Target, a two-component sensor histidine kinase from Cyanophyceae: MSRFLYETSISYKGYLIIPFLLARMGGQMIYSYALLAEEGYKNDLHKAINPSEICSNNLKEMIKIAQQHINEQEKSSDLEKNDYFEERYTYQNNLIIIHQEYQKCFYDHYPPNELRNIAAPTLFLDANDCMNWIQQKLSRHQVKWA

Starting antibody Fv: VH: DVQLQESGPSLVKPSQTLSLTCSVTGDSVDSNAYSWIRKFPGNRLEYMGYVYLAESTYYNPSLKSRISITRDTSKNQYYLDLNSVTTEDTATYYCANYFPEYWGQGTLVTVSA VL: DIVLTQSPATLSVTPGNSVSLSCRASQSVGNFLHWYQQKSHESPRLLIKAASTLASGIPSRFSGSGSGTDFTLSINSVETEDFGMYFCQQSKRLPLTFGGGTKLEIK

Predicted structure:
């Protein structure tokens, strides 16, 4: 089944670079990528699919191509020091990004084959509570999970 | 072992929408990007676009406002809709995987009044 | 768009002789250049992928060479079944583009 390769994602200059397998051609893999932006929809590259329009048969090269495209955006490299995507996890091929701000914690949750954010239903006290909640939710749906 | 087969009308009137279906066997439309390609009289091939993951699409800029490529993973099919056709859209239409490596047999679509 | 220019447009050859077909890209495509054969009333068939890799089931008399912008398809000792159209195609940048083709015909 096709999915985003969240486990191979790289945080870079306020973006999350998310590779995926676009096609298989015999023994060759053809990769593409998606972007998440920390600014969300304020950034027109948020959820963009391969805005560079260049593909590669090498995962490392695909990431370099994505980084080069990000560099060309003329955005200041003086973004906030905090890495919006620093605390992220994969669980059953889902992406979970933990946000801890002062005394509150919440998460973004992306399913394996969609860039649809299933936002946390409430605020949590810490990251452990966030992860326990979402792991329990995903385990209850595992029988129905495609 | 991957097989693709186009189906749809062979004659379409100008200003109408050309609609084609590709049926895929031996692979899942969910596992790879799948494309439409057309061949004009005179042997010119044009890549039209693809559909893939998260229903993401790519469309050739030459077609951008007229083309829609969608898929139905439960039927293992994907579709081409080309709006507002003219006689210049007369071509043999192929479904194919992304690259492409596997091609359908092709279906000639004539746009004529 | 990356333009692929194939030459010659038509190549007449006596079976048993060897030929070379040229494809030139308007900008570098690395090795993301592929060759197809299309006979009358058939779908295109992949011959060479990634500039030089023979596709499955393709006879060894076919070979490909080149990188960047200049590519060659070679057919050693042409057979009667080889006559038809030959296209190059690049997959480095979207949209994918095809060359205008070379017709290989019997002399």
């Amino acid at each position: 089944m096709s999915r985003f390769l969240y486990e191979t994602s790289i945080s870079y200059k306020g973006y999350l670079i998310i590779p995926f397998l676009l096609a298989r051609m015999g023994g060759q893999m053809i990769y593409s990528y998606a972007l998440l932006a920390e600014e969300g929809y304020k950034n027109d590259l948020h959820k963009a699919i391969n805005p560079s329009e260049i593909c590669s048969n090498n995962l490392k090269e695909m990431i370099k191509i994505a980084q080069q495209h990000i560099n060309e955006q003329e955005k200041s490299s003086d973004l906030e020091k905090n890495d919006y995507f620093e605390e992220r996890y994969t669980y059953q091929n889902n992406l979970i990004i933990i946000h801890q701000e002062y005394q509150k914690c919440f998460y973004d949750h992306y399913p394996p084959n969609e860039l649809r954010n299933i936002a946390a239903p409430t605020l949590f006290l810490d990251a452990n509570d966030c992860m326990n909640w979402i792991q329990q939710k995903l385990s209850r749906h595992q029988v129905k999970w495609a | 072992d991957v097989q693709l087969q186009e189906s749809g009308p062979s004659l379409v009137k100008p200003s109408q929408t050309l609609s084609l279906t590709c049926s895929v066997t031996g692979d899942s439309v969910d596992s790879n990007a799948y494309s439409w390609i057309r061949k004009f009289p005179g042997n010119r091939l044009e890549y039209m676009g693809y559909v893939y993951l998260a229903e993401s699409t790519y469309y050739n800029p030459s077609l951008k406002s007229r083309i829609s490529i969608t898929r139905d993973t439960s039927k293992n099919q994907y579709y081409l809709d080309l709006n507002s056709v003219t006689t210049e859209d007369t071509a043999t239409y192929y479904c194919a995987n992304y690259f492409p490596e596997y091609w359908g047999q092709g279906t000639l679509v004539t746009v004529s009044a | 768009d990356i333009v692929l220019t194939q030459s010659p447009a038509t190549l007449s050859v006596t079976p048993g002789n060897s030929v070379s077909l040229s494809c030139r890209a308007s900008q570098s495509v690395g090795n993301f250049l592929h060759w197809y054969q299309q006979k009358s009333h058939e779908s295109p068939r992949l011959l060479i992928k990634a500039a030089s890799t023979l596709a499955s089931g393709i006879p060894s008399r076919f070979s490909g060479s080149g990188s960047g912008t200049d590519f060659t398809l070679s057919i050693n000792s042409v057979e009667t079944e080889d006559f038809g159209m030959y296209f190059c195609q690049q997959s480095k940048r979207l949209p994918l583009t095809f060359g205008g083709g070379t017709k290989l015909e019997i002399k």

The site spans the target's strand residues Phe20, Leu22, Ala23 and Met25, along with loops carrying Ser2 to Phe4, Glu53 to Asn57, and Asn113. Binder residues are marked HC (heavy chain) or LC (light chain) and numbered sequentially along each chain; unmarked residues are the target's. Every structure and change in binding here is computed, not measured.

## Step 1: HC 52

HC Tyr52 touches Ser2, Phe20 and Leu22 and hydrogen-bonds to the Leu21 backbone. Does HC p.Tyr52Phe give better affinity than the parent sequence, the best design so far?

Prediction: No, about equal affinity, so the parent stays. Phenylalanine keeps the packing but loses the hydrogen bond, suggesting that the hydroxyl is dispensable here.

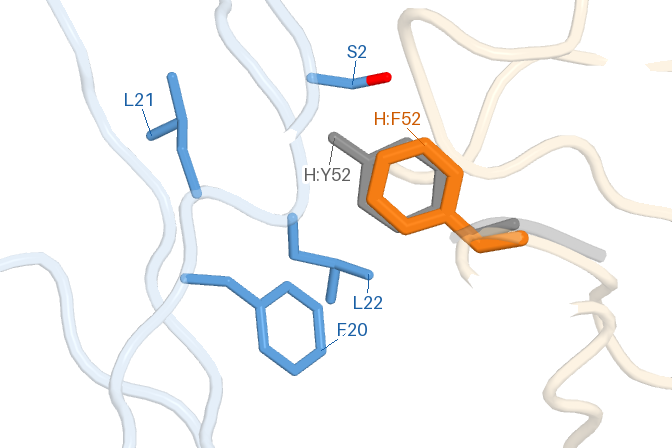
HC p.Tyr52Phe (old side chain gray, new orange) with target Ser2, Phe20, Leu21 and Leu22 (blue). The close-ups each come from a single predicted structure, whose polar contacts are dashed; the text counts only contacts that most of the models share.

## Step 2: HC 53

HC Leu53 nestles among Ser2, Arg3, Phe4, Phe20 and Asn113. Would HC p.Leu53Ser bind less well than the parent sequence?

Prediction: No, about as well, and the parent stays. Serine makes no steady contact, but new contacts elsewhere, including a backbone-to-backbone bond between HC Asp30 and Ser2, may compensate.

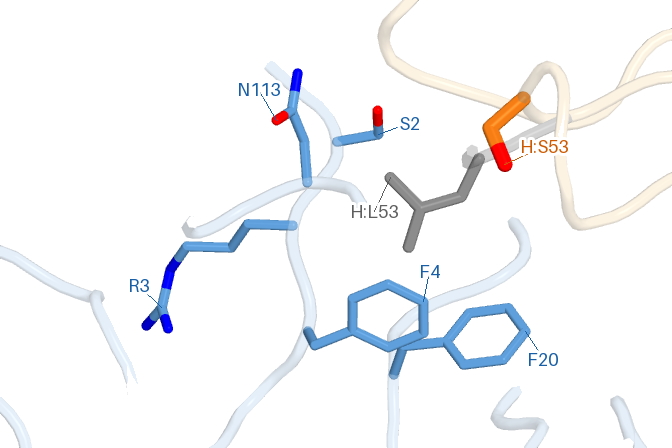
HC p.Leu53Ser with target Ser2, Arg3, Phe4, Phe20 and Asn113.

## Step 3: HC 99

HC Phe99 rests against Met25. After HC p.Phe99Tyr, does binding go down?

Prediction: No, it stays level, and the substitution is not kept. Tyrosine touches Ile30 as well as Met25, to no evident benefit.

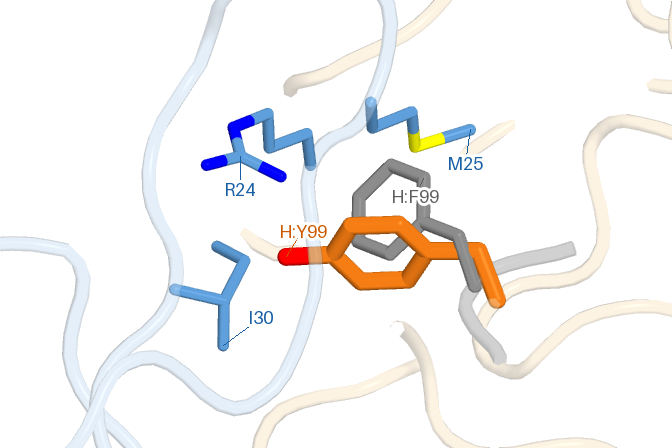
HC p.Phe99Tyr with target Arg24, Met25 and Ile30.

## Step 4: HC 98

HC Tyr98 lies against Leu22 and Ala23. Does HC p.Tyr98Ile improve on the parent's affinity?

Prediction: No, far poorer affinity, so tyrosine stays. The binder can no longer be placed reliably. Perhaps a branched side chain cannot replace the flat ring.

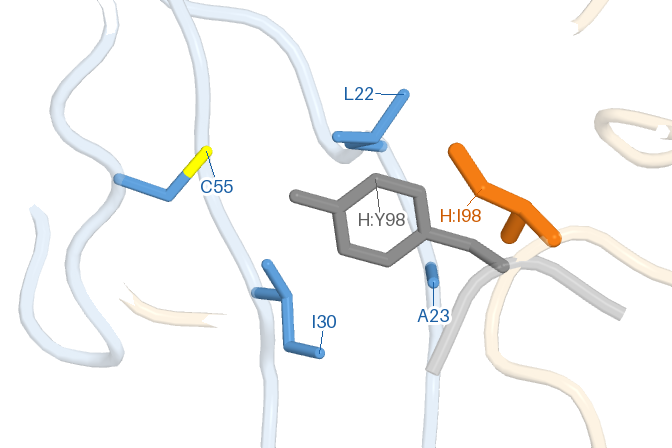
HC p.Tyr98Ile with target Leu22, Ala23, Ile30 and Cys55.

## Step 5: HC 53 and 54

HC Leu53 and HC Ala54 both touch Phe4. Would a variant with HC p.Leu53Glu and HC p.Ala54Gly bind less well?

Prediction: Yes, far less well, and both are dropped. No dependable arrangement of the complex emerges. A charge beside aromatic rings, a looser loop, or both could be responsible.

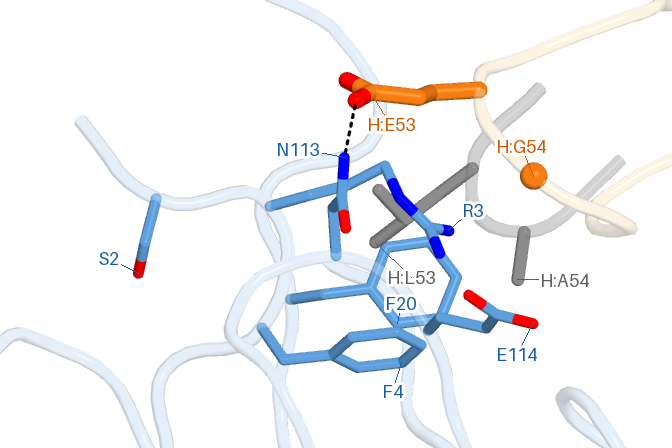
HC p.Leu53Glu and HC p.Ala54Gly with target Arg3, Phe4, Phe20 and Glu114.

## Step 6: HC 31, 52, 54 and LC 94

HC Ser31 grazes Ser2, HC Tyr52 covers Phe20 and Leu22, HC Ala54 meets Phe4, and LC Leu94 contacts Glu53. After HC p.Ser31Asp, HC p.Tyr52Glu, HC p.Ala54His and LC p.Leu94Lys, does binding fall?

Prediction: Yes, it falls, and the parent stays. HC Asp31 remains peripheral, HC His54 adds Phe20 and Asn113, and LC Lys94 retains Glu53. HC Glu52 keeps only Phe20, making the lost ring a plausible cause, though it is not isolated.

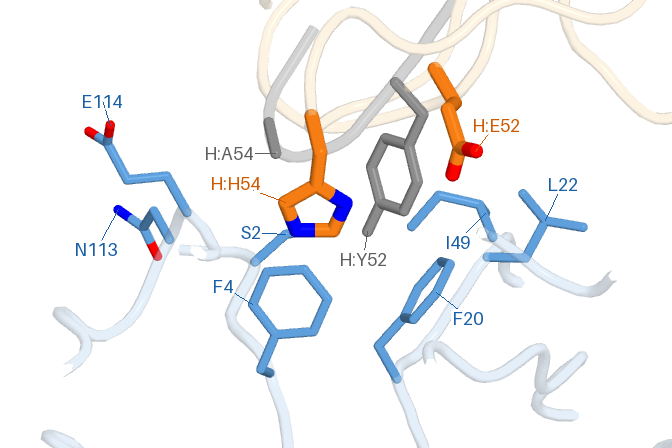
HC p.Tyr52Glu and HC p.Ala54His with target Phe4, Phe20, Leu22 and Asn113.

## Step 7: HC 99

The parent sequence still has HC Phe99 against Met25. Does HC p.Phe99Val give better affinity?

Prediction: Yes, better affinity, and this becomes the parent sequence. Valine still touches Met25, LC His34 joins it there, and HC Glu101 hydrogen-bonds to the Gly26 backbone. The smaller side chain probably lets its neighbours approach.

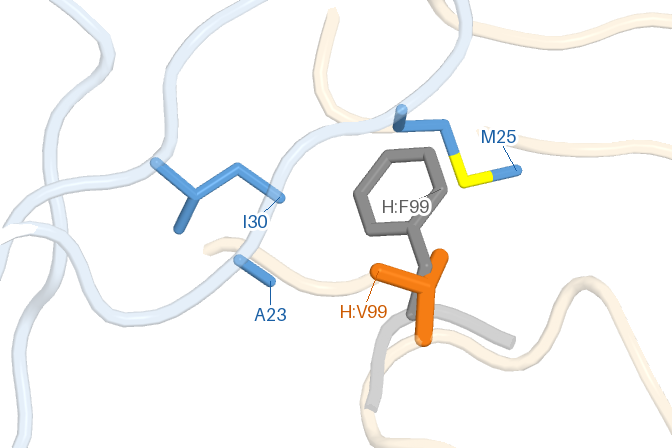
HC p.Phe99Val with target Ala23, Met25 and Ile30.

## Step 8: HC 53

HC Leu53 contacts Ser2 to Phe4, Phe20 and Asn113. Would HC p.Leu53Arg bind less well than the new parent?

Prediction: Yes, less well, so leucine stays. Arginine hydrogen-bonds to Ser2 and touches Arg3 but leaves both phenylalanines, while HC Ala54 loses Phe4. Since serine is tolerated in step 2, charge or bulk is a likelier cause than lost packing alone.

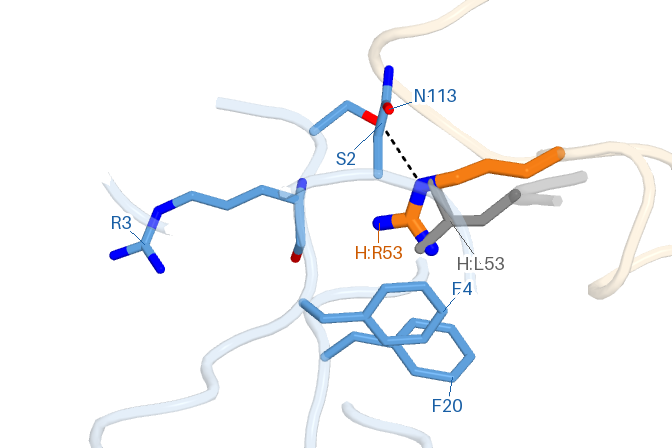
HC p.Leu53Arg with target Ser2, Arg3, Phe4 and Phe20.

## Step 9: HC 98

HC Tyr98 covers Leu22 and Ala23. After HC p.Tyr98Met, does binding go down?

Prediction: Yes, it goes down, and the parent stays. Methionine touches both residues, but HC Glu101 loses its bond to Gly26. Together with step 4, this suggests that ring shape matters beyond hydrophobicity.

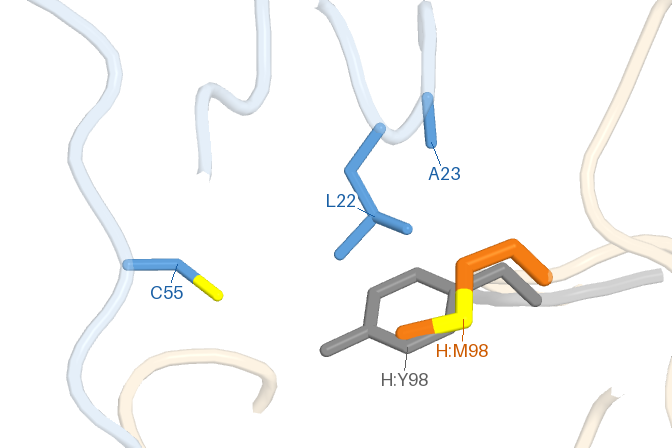
HC p.Tyr98Met with target Leu22, Ala23 and Cys55.

## Step 10: HC 58 and LC 92

HC Tyr58 only brushes Glu53. LC Lys92 touches Ile54, hydrogen-bonds to the Cys55 backbone and forms a salt bridge with Glu61. Do HC p.Tyr58Thr and LC p.Lys92Arg improve affinity?

Prediction: Yes, better affinity, and both enter the parent sequence. Arginine keeps lysine's contacts, threonine makes no steady one, and HC Ala54 loses Phe4. These contacts do not explain the gain, and neither substitution is tested alone.

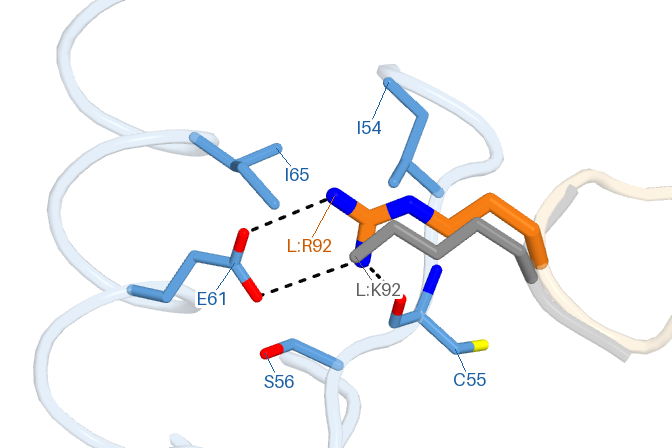
LC p.Lys92Arg with target Ile54, Cys55 and Glu61.

## Step 11: HC 54, 98 and LC 91, 94

HC Ala54 now lacks a steady partner, while HC Tyr98 touches Leu22, Ala23 and Ile30. LC Ser91 grazes Cys55, and LC Leu94 holds Glu53 through packing and a backbone bond. Would a variant with HC p.Ala54Met, HC p.Tyr98Phe, LC p.Ser91Gly and LC p.Leu94Gly bind less well?

Prediction: No, it would bind better, and all four are carried forward. Methionine reaches Phe4, Ile49, Glu114 and Leu115, and phenylalanine adds Cys55. LC Gly91 still grazes Cys55, and LC Gly94 keeps just the backbone bond. HC Tyr50 and HC Tyr52 gain hydrogen bonds to Asn50. Broader packing may help, but no single substitution can take the credit.

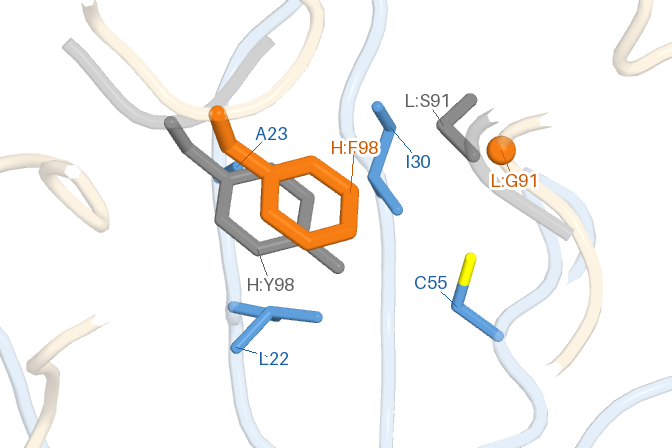
HC p.Tyr98Phe and LC p.Ser91Gly with target Leu22, Ala23, Ile30 and Cys55.

## Step 12: HC 52

HC Tyr52 now lies against Phe20, Leu22 and Asn50, hydrogen-bonding to the last. After HC p.Tyr52Val, does binding drop?

Prediction: Yes, it drops, so tyrosine stays. Valine keeps Phe20 and Leu22 but loses Asn50, and HC Asn32, HC Tyr50 and HC Glu101 lose packing along the target strand. The ring probably helps seat the surrounding loops.

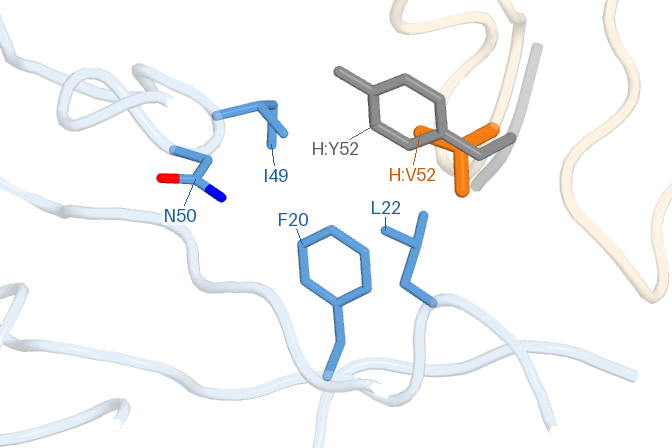
HC p.Tyr52Val with target Phe20, Leu22, Ile49 and Asn50.

## Step 13: HC 53 and LC 93

HC Leu53 retains its contacts around Phe4 and Phe20, and LC Arg93 leans on Ile54. Do HC p.Leu53Ser and LC p.Arg93Lys give better affinity?

Prediction: No, far poorer affinity, and both are dropped. Serine only hydrogen-bonds to Ser2, while lysine keeps Ile54. HC Asn32 and HC Ala33 lose their bonds to the Arg24 and Leu22 backbones. Given step 2, either leucine matters more in this parent or the lysine contributes.

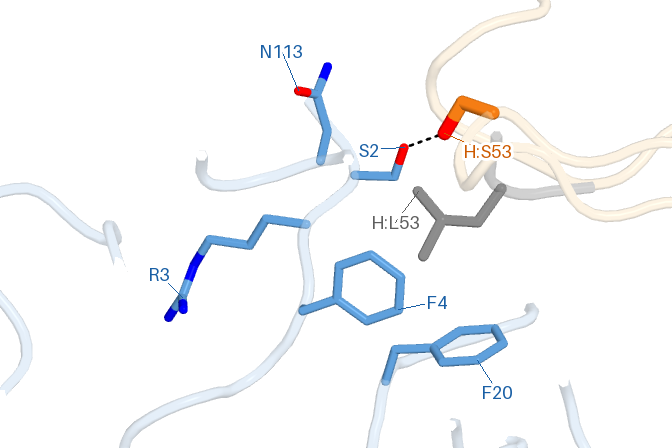
HC p.Leu53Ser with target Ser2, Arg3, Phe4, Phe20 and Asn113.

## Step 14: HC 52, 53 and LC 32, 93

HC Tyr52 bonds to Asn50, HC Leu53 touches Phe4 and Phe20, LC Phe32 spans Ile30 and Cys55 to Asn57, and LC Arg93 meets Ile54. Would a variant with HC p.Tyr52Phe, HC p.Leu53Phe, LC p.Phe32Tyr and LC p.Arg93Pro bind less well?

Prediction: Yes, less well, and the parent stays. HC Phe52 adds Ile49 but loses the Asn50 bond, and HC Phe53 keeps leucine's partners. LC Tyr32 trades Ile30 and Cys55 for hydrogen bonds to Ser56 and Asn57, LC Pro93 scarcely reaches Ile54, and LC Arg92 loses a bond to Cys55. Any of these losses could contribute.

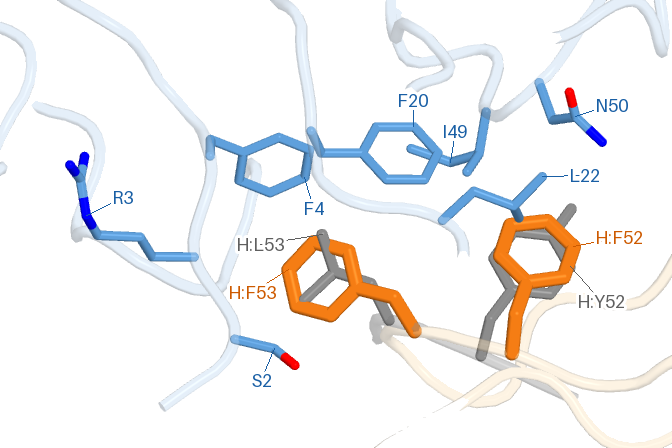
HC p.Tyr52Phe and HC p.Leu53Phe with target Phe4, Phe20, Leu22 and Asn50.

## What the target wants

The best design comes from step 11 and is predicted to bind far better than the start. It carries HC p.Ala54Met, HC p.Tyr58Thr, HC p.Tyr98Phe, HC p.Phe99Val, LC p.Ser91Gly, LC p.Lys92Arg and LC p.Leu94Gly.

Final sequence: VH: DVQLQESGPSLVKPSQTLSLTCSVTGDSVDSNAYSWIRKFPGNRLEYMGYVYLMESTTYNPSLKSRISITRDTSKNQYYLDLNSVTTEDTATYYCANFVPEYWGQGTLVTVSA VL: DIVLTQSPATLSVTPGNSVSLSCRASQSVGNFLHWYQQKSHESPRLLIKAASTLASGIPSRFSGSGSGTDFTLSINSVETEDFGMYFCQQGRRGPLTFGGGTKLEIK

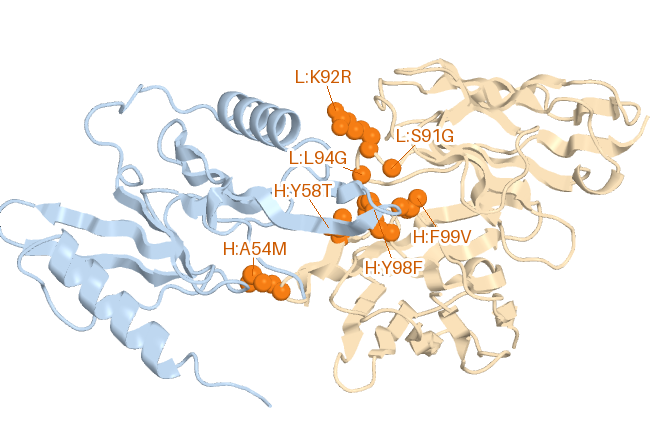
The final complex, target pale blue and binder pale orange, with side chains that differ from the start as orange spheres.

The predictions favor aromatic rings at HC 52 and HC 98, around Leu22, and a compact valine at HC 99, against Met25. Near Phe4 they favor leucine at HC 53 and, as part of a combined change, methionine at HC 54. The favored light chain holds Cys55 and Glu53 through backbone bonds from LC 92 and LC 94, with a positive side chain at LC 92 facing Glu61. They argue against removing either ring, placing a charge at HC 52 or HC 53, or assuming that a substitution tolerated in one parent suits the next.